# Shaping a minibinder against FolD

A helix-borne tyrosine, its ring surrounded by binder side chains, was the landmark of this site on the bifunctional protein FolD, an enzyme of folate metabolism. The binder was a helical protein of 87 residues. All structures and binding outcomes here were computational estimates, and none was measured.

Target sequence: MTLLDARQLVTKKIAELKYRVNKLSKKPSLVIIRVGEDFASGKYVSNKIKKCEEVGIDSKIIHLDENVSQDEVEKIIIDLNKDKGVTGVLLQLPIPKHLDEDYLTNLIKDEKDVDGFTVGNMGKLALNLDGNVACTPRGIMTLLKEFEIDIEGKDILIINRSSIVGKPLAQLFLRENATVTIAHSKTKNLKDKIASADIVVTAVGKANFLRTEDFSNNTTIIDVSINFNEEGKMCGDVCKEDYHAIVNEKQCNLTPVPNGVGQMTVIELIEQTIEIAEKEESK

Starting binder: MDYFKLFEQDELFKEFEELFFQDQNFLRYYGKFKDKLEKELDKFYAKTGSLKKLVKFGKRFMSQIHRGSLLGTDPLDVKDITRRALK

Predicted complex (target, then binder):
């Protein structure tokens, strides 16, 4: 039993994705729409561009003035939806408050929605149809596959019911023939449910929420959360001081924080962009 | 004040930025509360004058925004977030 450390997996995926891009007749093209000069968006758009270039994705930033009208952003999205040379479109958040974020995000065509945020893509997932999926639930499935964690027939407890994590993840597990329970703040007997599960996914955002005594032996634990504890140290929902007991004494598999689920978001965005391009070439 | 440049001096906060600011769900919630965060940081720094305390307060505030993004709701109460961040 082990820590499910994502760092080697990310390196391995970069090499795999380079190979897959080289097999395509046309380079995938990702267009990122950035609005304004927000520090967070500026810094991390460049990081996305660099990783796209590393695997051979052609990337472009459309950088708009912070005072851009909603009508102008709409027209840009509509034009990108029609552009056969564009594989994927991403609206870089945050955007200025005068722009209707929910509306603009959902204006992106489902097939080009690399974030998996559209209602159409969420509906396709719920109906077990082919569509794009949000990066965090994708990353969890990729981690489980890399570490060869069996899913079929397992009792999986997801402590999160959001449309961004818990709901899409439950649908992905159902596709893999798991039995899925979704828990939340009103769940009764949560500790008994944790003790009975084969796989526990925790995404509550509360330091020291789960301890060694909460888990049965041989449990796989996926810690989605990133917190700062009272000492100012990064941690998940699972108590960091308990890692040794959980892994070595209870024989659990555990994603660490840092170096776990959170490391997967950018590589999953890139892989989804490549998947869209691969589907286009299969037509 | 450009708080993100000040916060980059703290190695753990830099790791936090690299993880969260690549997550579009986090950025959605951050965008909703960015102005409130900056106001609370201004008030805190004006009162304490301490960069070390400011970085700790900012980290804990950002953790509460992250919790909101995970839960998929707008549960953030700036007063509650400020109180928790001061612990």
């Amino acid at each position: 039993m082990t820590l499910l450390d994502a760092r080697q997996l990310v390196t391995k995926k970069i090499a795999e994705l380079k190979y897959r891009v080289n097999k395509l007749s046309k380079k995938p093209s990702l267009v990122i729409i950035r609005v304004g000069e927000d520090f967070a968006s500026g810094k991390y758009v460049s990081n996305k561009i660099k990783k796209c270039e590393e695997v051979g994705i052609d990337s472009k930033i459309i950088h708009l003035d912070e005072n851009v009208s909603q009508d102008e952003v709409e027209k840009i999205i509509i034009d990108l939806n029609k552009d056969k040379g564009v594989t994927g479109v991403l609206l870089q958040l945050p955007i200025p408050k005068h722009l209707d974020e929910d509306y603009l995000t959902n204006l992106i065509k489902d097939e080009k929605d690399v974030d998996g945020f559209t209602v159409g893509n969420m509906g396709k997932l719920a109906l077990n149809l082919d569509g794009n999926v949000a990066c965090t639930p994708r990353g969890i499935m990729t981690l489980l596959k890399e570490f060869e964690i069996d899913i079929e027939g397992k009792d999986i407890l997801i402590i999160n019911r959001s449309s961004i994590v818990g709901k899409p993840l439950a649908q992905l597990f159902l596709r893999e023939n798991a039995t899925v329970t979704i828990a939340h703040s009103k769940t009764k007997n949560l500790k008994d449910k944790i003790a009975s599960a084969d796989i526990v996914v925790t995404a509550v955002g509360k330091a020291n929420f789960l301890r060694t005594e909460d888990f049965s032996n041989n449990t796989t634990i996926i810690d989605v959360s990133i917190n700062f504890n009272e000492e100012g140290k990064m941690c998940g929902d699972v108590c960091k001081e308990d890692y040794h007991a959980i892994v070595n004494e209870k024989q659990c598999n555990l994603t660490p924080v840092p170096n776990g689920v959170g490391q997967m978001t950018v590589i999953e965005l890139i892989e989804q962009t490549i998947e869209i391009a691969e589907k286009e070439e299969s037509k | 004040m450009d708080y993100f440049k000040l916060f980059e001096q703290d190695e753990l906060f830099k790791e936090f930025e690299e993880l969260f600011f690549q997550d579009q769900n986090f950025l959605r919630y951050y965008g909703k509360f960015k102005d409130k965060l900056e106001k609370e940081l201004d008030k805190f720094y004006a009162k304490t004058g301490s960069l070390k305390k400011l970085v700790k307060f900012g980290k804990r505030f950002m953790s509460q925004i992250h919790r909101g993004s995970l839960l998929g709701t707008d549960p953030l109460d700036v007063k509650d977030i400020t109180r928790r961040a001061l612990k």

Binder helix 2 lay against that tyrosine, target Tyr44, and reached a nonpolar patch of target Ile226, Phe228 and Met234. Helix 3 met the target around Gln92 and Phe117, while helix 4 ran from the nonpolar patch toward target Asn160. Each trial modified the working design, meaning the best variant up to that point.

## 1. Phe16→Leu, His66→Met and Leu71→Glu

Together, Phe16→Leu, His66→Met and Leu71→Glu made the modelled interaction far weaker and were dropped. Phe16 in helix 2 had rested on target Phe228, and His66 in helix 4 had hydrogen-bonded to the backbone of target Ile226. Their replacements only grazed those partners, while position 71 stayed peripheral. No single edit could be blamed.

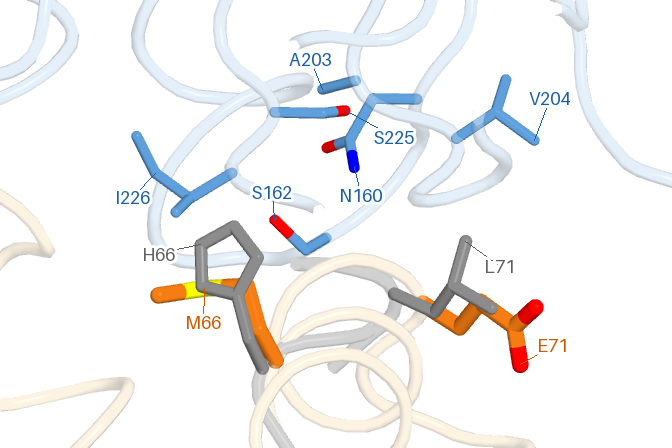
Leu71→Glu and His66→Met near target Asn160, Ser162 and Ile226, with old side chains gray, new ones orange and target residues blue. The close-ups each come from a single predicted structure, whose polar contacts are dashed; the description keeps to bonds found in a majority of the models.

## 2. Glu8→Phe

Glu8→Phe in helix 1 had an essentially neutral predicted effect, so Glu8 stayed. A salt bridge to target Lys43 gave way to a ring contact with target Phe39, and helix 2 lost backbone hydrogen bonds to target Tyr44. Nonpolar gains may have offset polar losses.

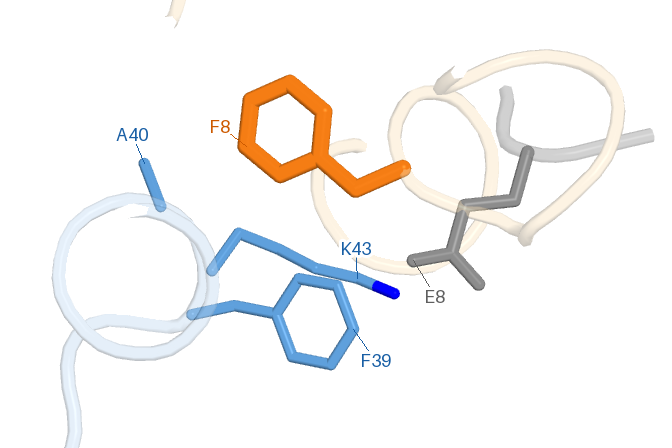
Glu8→Phe beside target Phe39 and Lys43, with the old binder overlaid on the new pose.

## 3. Arg60→Phe

With Arg60→Phe in helix 4, the modelled interaction got stronger, and the edit entered the working design. Arginine had hydrogen-bonded to the backbone of target Asn229. Phenylalanine instead leaned on target Phe228, whose backbone gained a hydrogen bond from binder Arg84. Covering that aromatic ring plausibly outweighed the polar contacts given up.

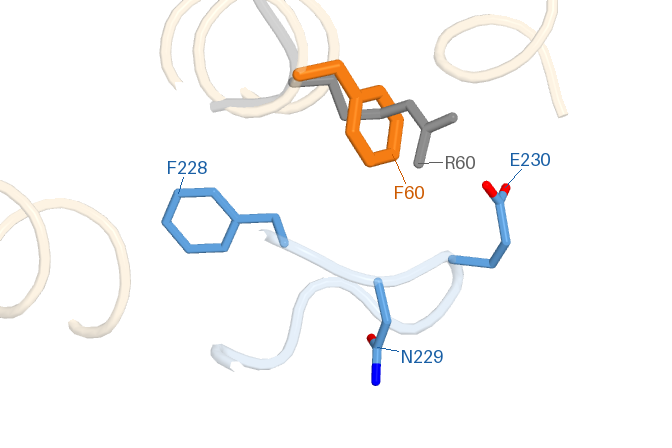
Arg60→Phe with target Phe228, Asn229 and Glu230.

## 4. Leu70→Trp

The predicted effect of Leu70→Trp in helix 4 was negative, and leucine remained. Backbone hydrogen bonds to target Asn160 and Ser162 survived, but the side chain left target Ala203 and Ser225 for Thr136, Ile164, Val165 and Val224. Despite its wider reach, the bulky indole apparently fitted less well.

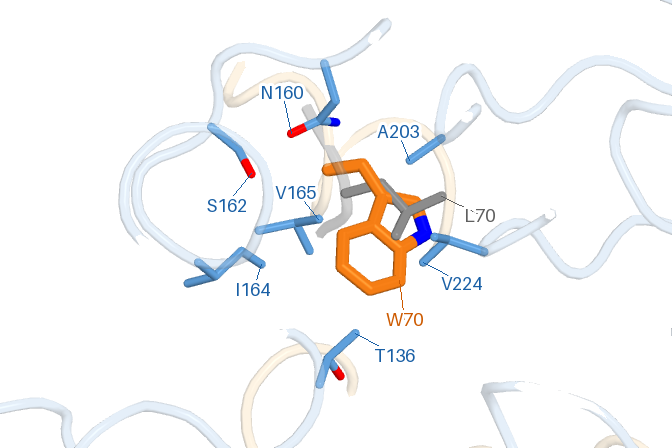
Leu70→Trp among target Thr136, Ile164, Val165, Ala203 and Val224.

## 5. Leu27→Glu

Leu27→Glu in helix 3 weakened the modelled interaction and was set aside. Leucine had covered target Leu93 and Pro94, whereas glutamate formed a salt bridge with target Lys48 and a hydrogen bond with Gln92. Binder Gln24 meanwhile lost its bonds to target Leu91 and Gln92. The new charge probably cost more in nonpolar contact and disrupted bonding than it repaid.

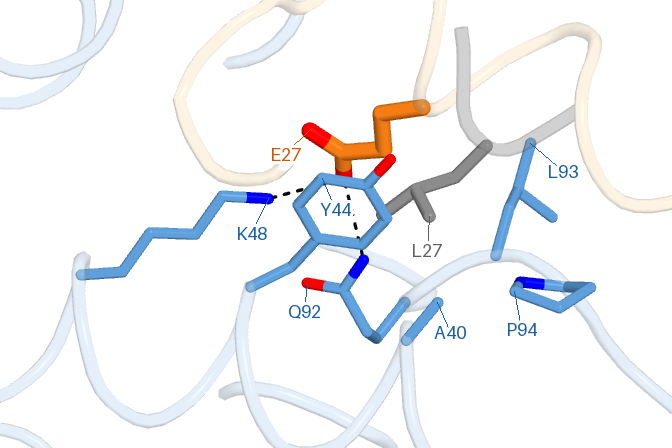
Leu27→Glu near target Lys48, Gln92, Leu93 and Pro94.

## 6. Phe21→Tyr

Phe21→Tyr in helix 2 had a strongly negative predicted effect and was not kept. Phenylalanine had nestled among target Phe39, Ala40 and Tyr44, but tyrosine retained only Tyr44, adding a backbone hydrogen bond there. A hydroxyl is costly to bury and may have displaced the ring from this nonpolar niche.

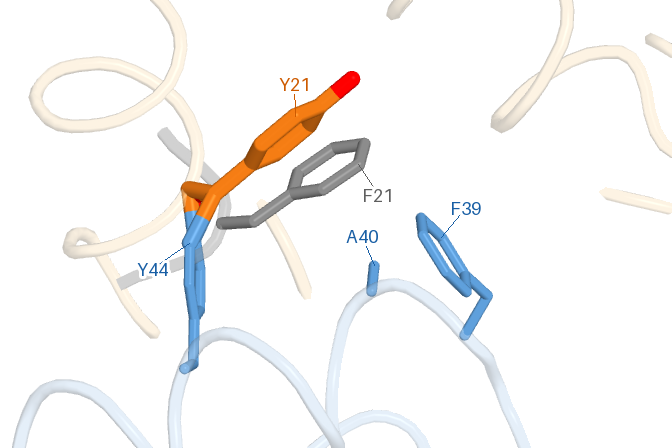
Phe21→Tyr with target Phe39, Ala40 and Tyr44.

## 7. Leu70→His

After Leu70→His, the modelled interaction was much weaker, so leucine again stayed. Histidine preserved the backbone bonds but exchanged target Ala203 and Ser225 for Val165. Binder Phe60, Ser63 and Arg84 also lost contacts with target Phe228. Both rings tried here abandoned leucine's partners, suggesting that the spot suited a branched aliphatic shape.

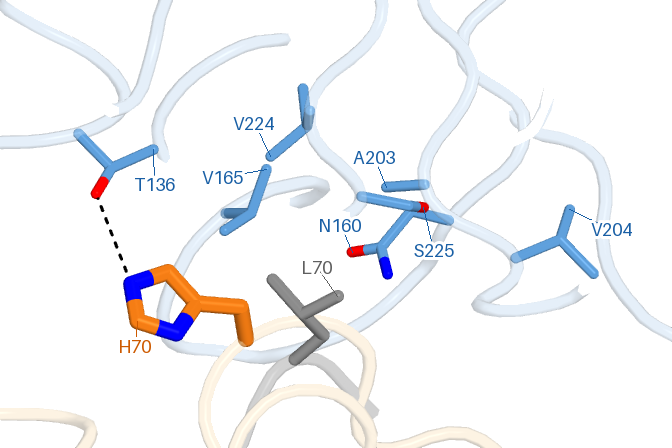
Leu70→His near target Val165, Ala203 and Ser225.

## 8. Arg67→Gln

Arg67→Gln in helix 4 left the modelled interaction about the same and was not adopted. Glutamine kept the hydrogen bond to the backbone of target Val204 and added another to the backbone of target Gly205. It removed a like-charge encounter with target Lys206 but also lost contact with that residue, so the changes may have cancelled.

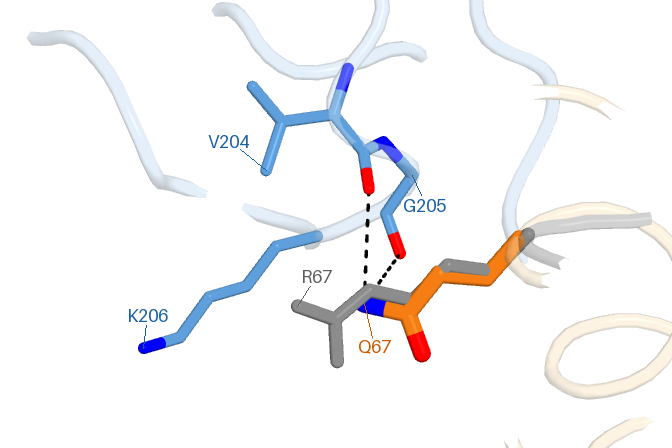
Arg67→Gln alongside target Val204, Gly205 and Lys206.

## 9. Phe20→Leu

The predicted effect of Phe20→Leu in helix 2 was positive, and Leu20 joined the working design. Both side chains lay against target Ile226, while binder His66 gained contact with target Ser225. The smaller leucine may have fitted more comfortably, though the contacts did not clearly explain the gain.

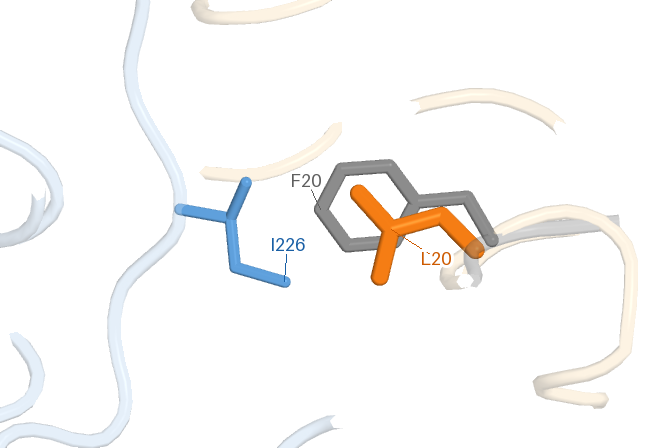
Phe20→Leu beside target Ile226.

## 10. Asp23→Glu

Asp23→Glu, in the loop between helices 2 and 3, made the modelled interaction far weaker and was discarded. Aspartate had only skimmed target Thr136 and Thr265. Glutamate pressed against both and hydrogen-bonded to target Cys135 and Thr136, while binder Ser63 and Arg84 lost contacts elsewhere. Crowding or burial of the charge could explain why new bonds did not help.

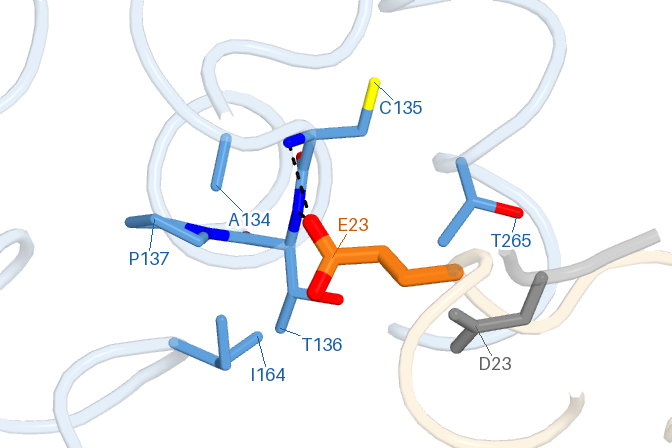
Asp23→Glu near target Cys135, Thr136 and Thr265.

## 11. Gln24→Tyr

For Gln24→Tyr in helix 3, the predicted effect was large and negative, and glutamine remained. Its amide had hydrogen-bonded to target Gln92 and Asp115 and to the backbones of target Leu91 and Leu93. Tyrosine still touched target Leu93 and Phe117 but reproduced none of that network, the likely reason for the loss.

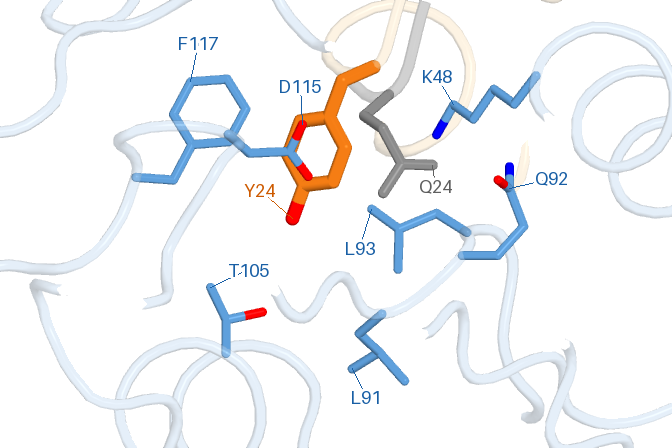
Gln24→Tyr among target Leu91, Gln92, Leu93, Asp115 and Phe117.

## 12. Ser63→Phe

With Ser63→Phe in helix 4, the modelled interaction hardly changed, and the working design stood. Serine's hydrogen bond to the backbone of target Phe228 was replaced by ring contacts with target Ile226, Asn227 and Phe228. Binder Phe16 lost its hold on the same patch, so one ring seemingly just substituted for another.

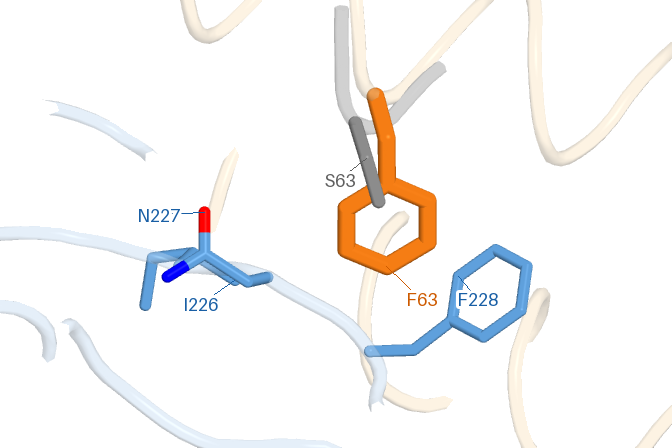
Ser63→Phe with target Ile226, Asn227 and Phe228.

## 13. Leu12→Asp, Lys56→Leu and Ser63→Ala

Leu12→Asp, Lys56→Leu and Ser63→Ala jointly strengthened the modelled interaction, and all were carried forward. In helix 2, Leu12 had simply rested against target Lys233. Aspartate added a salt bridge to it, a hydrogen bond to the backbone of target Met234 and contact with target Phe228. In helix 4, position 56 stayed marginal and Ala63 gave up serine's hydrogen bond. Charge pairing was a plausible contributor, but no variant isolated it.

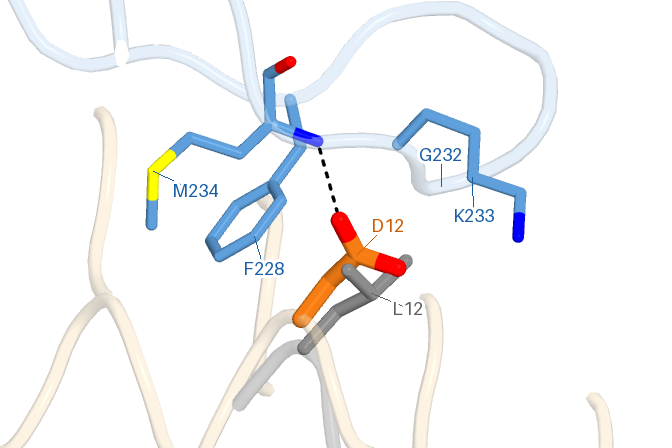
Leu12→Asp near target Phe228, Lys233 and Met234.

## 14. Phe4→Trp

Phe4→Trp in helix 1 had no appreciable predicted effect and was not retained. Either ring sat against target Phe39, and the larger one found no additional partner.

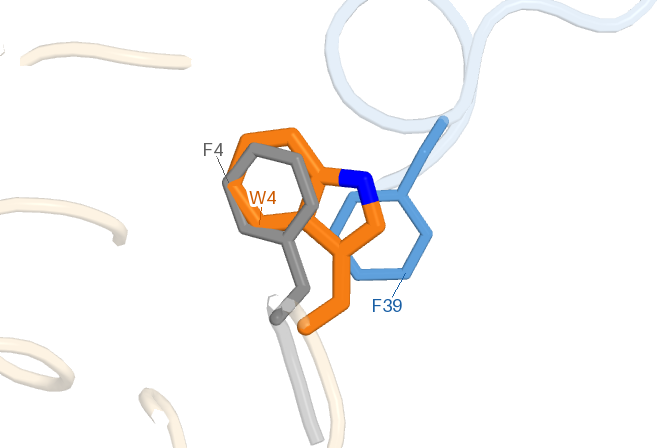
Phe4→Trp beside target Phe39.

## The final design

The best design came from trial 13 and carried Leu12→Asp, Phe20→Leu, Lys56→Leu, Arg60→Phe and Ser63→Ala. Its modelled interaction was far stronger than the starting binder's, and its interface was predicted with confidence.

Final binder: MDYFKLFEQDEDFKEFEELLFQDQNFLRYYGKFKDKLEKELDKFYAKTGSLKKLVLFGKFFMAQIHRGSLLGTDPLDVKDITRRALK

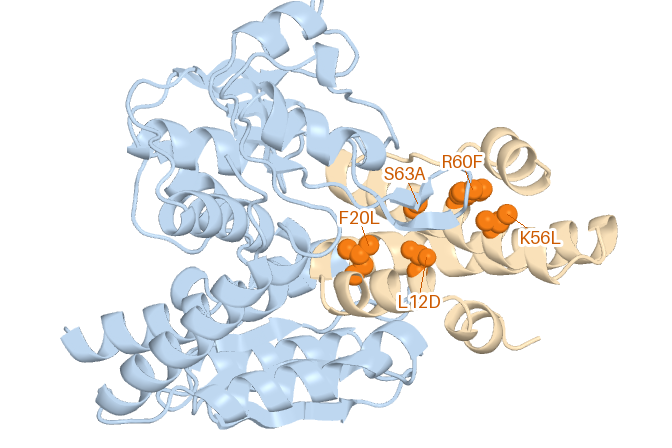
The final complex, with the target pale blue, the binder pale orange and side chains that differ from the start as orange spheres.

## What FolD wanted from a binder

The predictions favored nonpolar cover for target Ile226 and Phe228, supplied by binder Phe16, Leu20 and Phe60, with His66 bonding to the target backbone there. They also favored phenylalanine at binder position 21 beside target Tyr44, a hydrogen-bonding amide at 24, and leucines at 27 and 70. An acid at binder position 12, facing target Lys233, belonged to a favorable combination.

The predictions argued against a ring hydroxyl at binder position 21, a longer acid at 23, tyrosine at 24, a negative charge at 27 and aromatic rings at 70. Binder positions 4, 8, 63 and 67 tolerated the single edits tried, without predicted gain.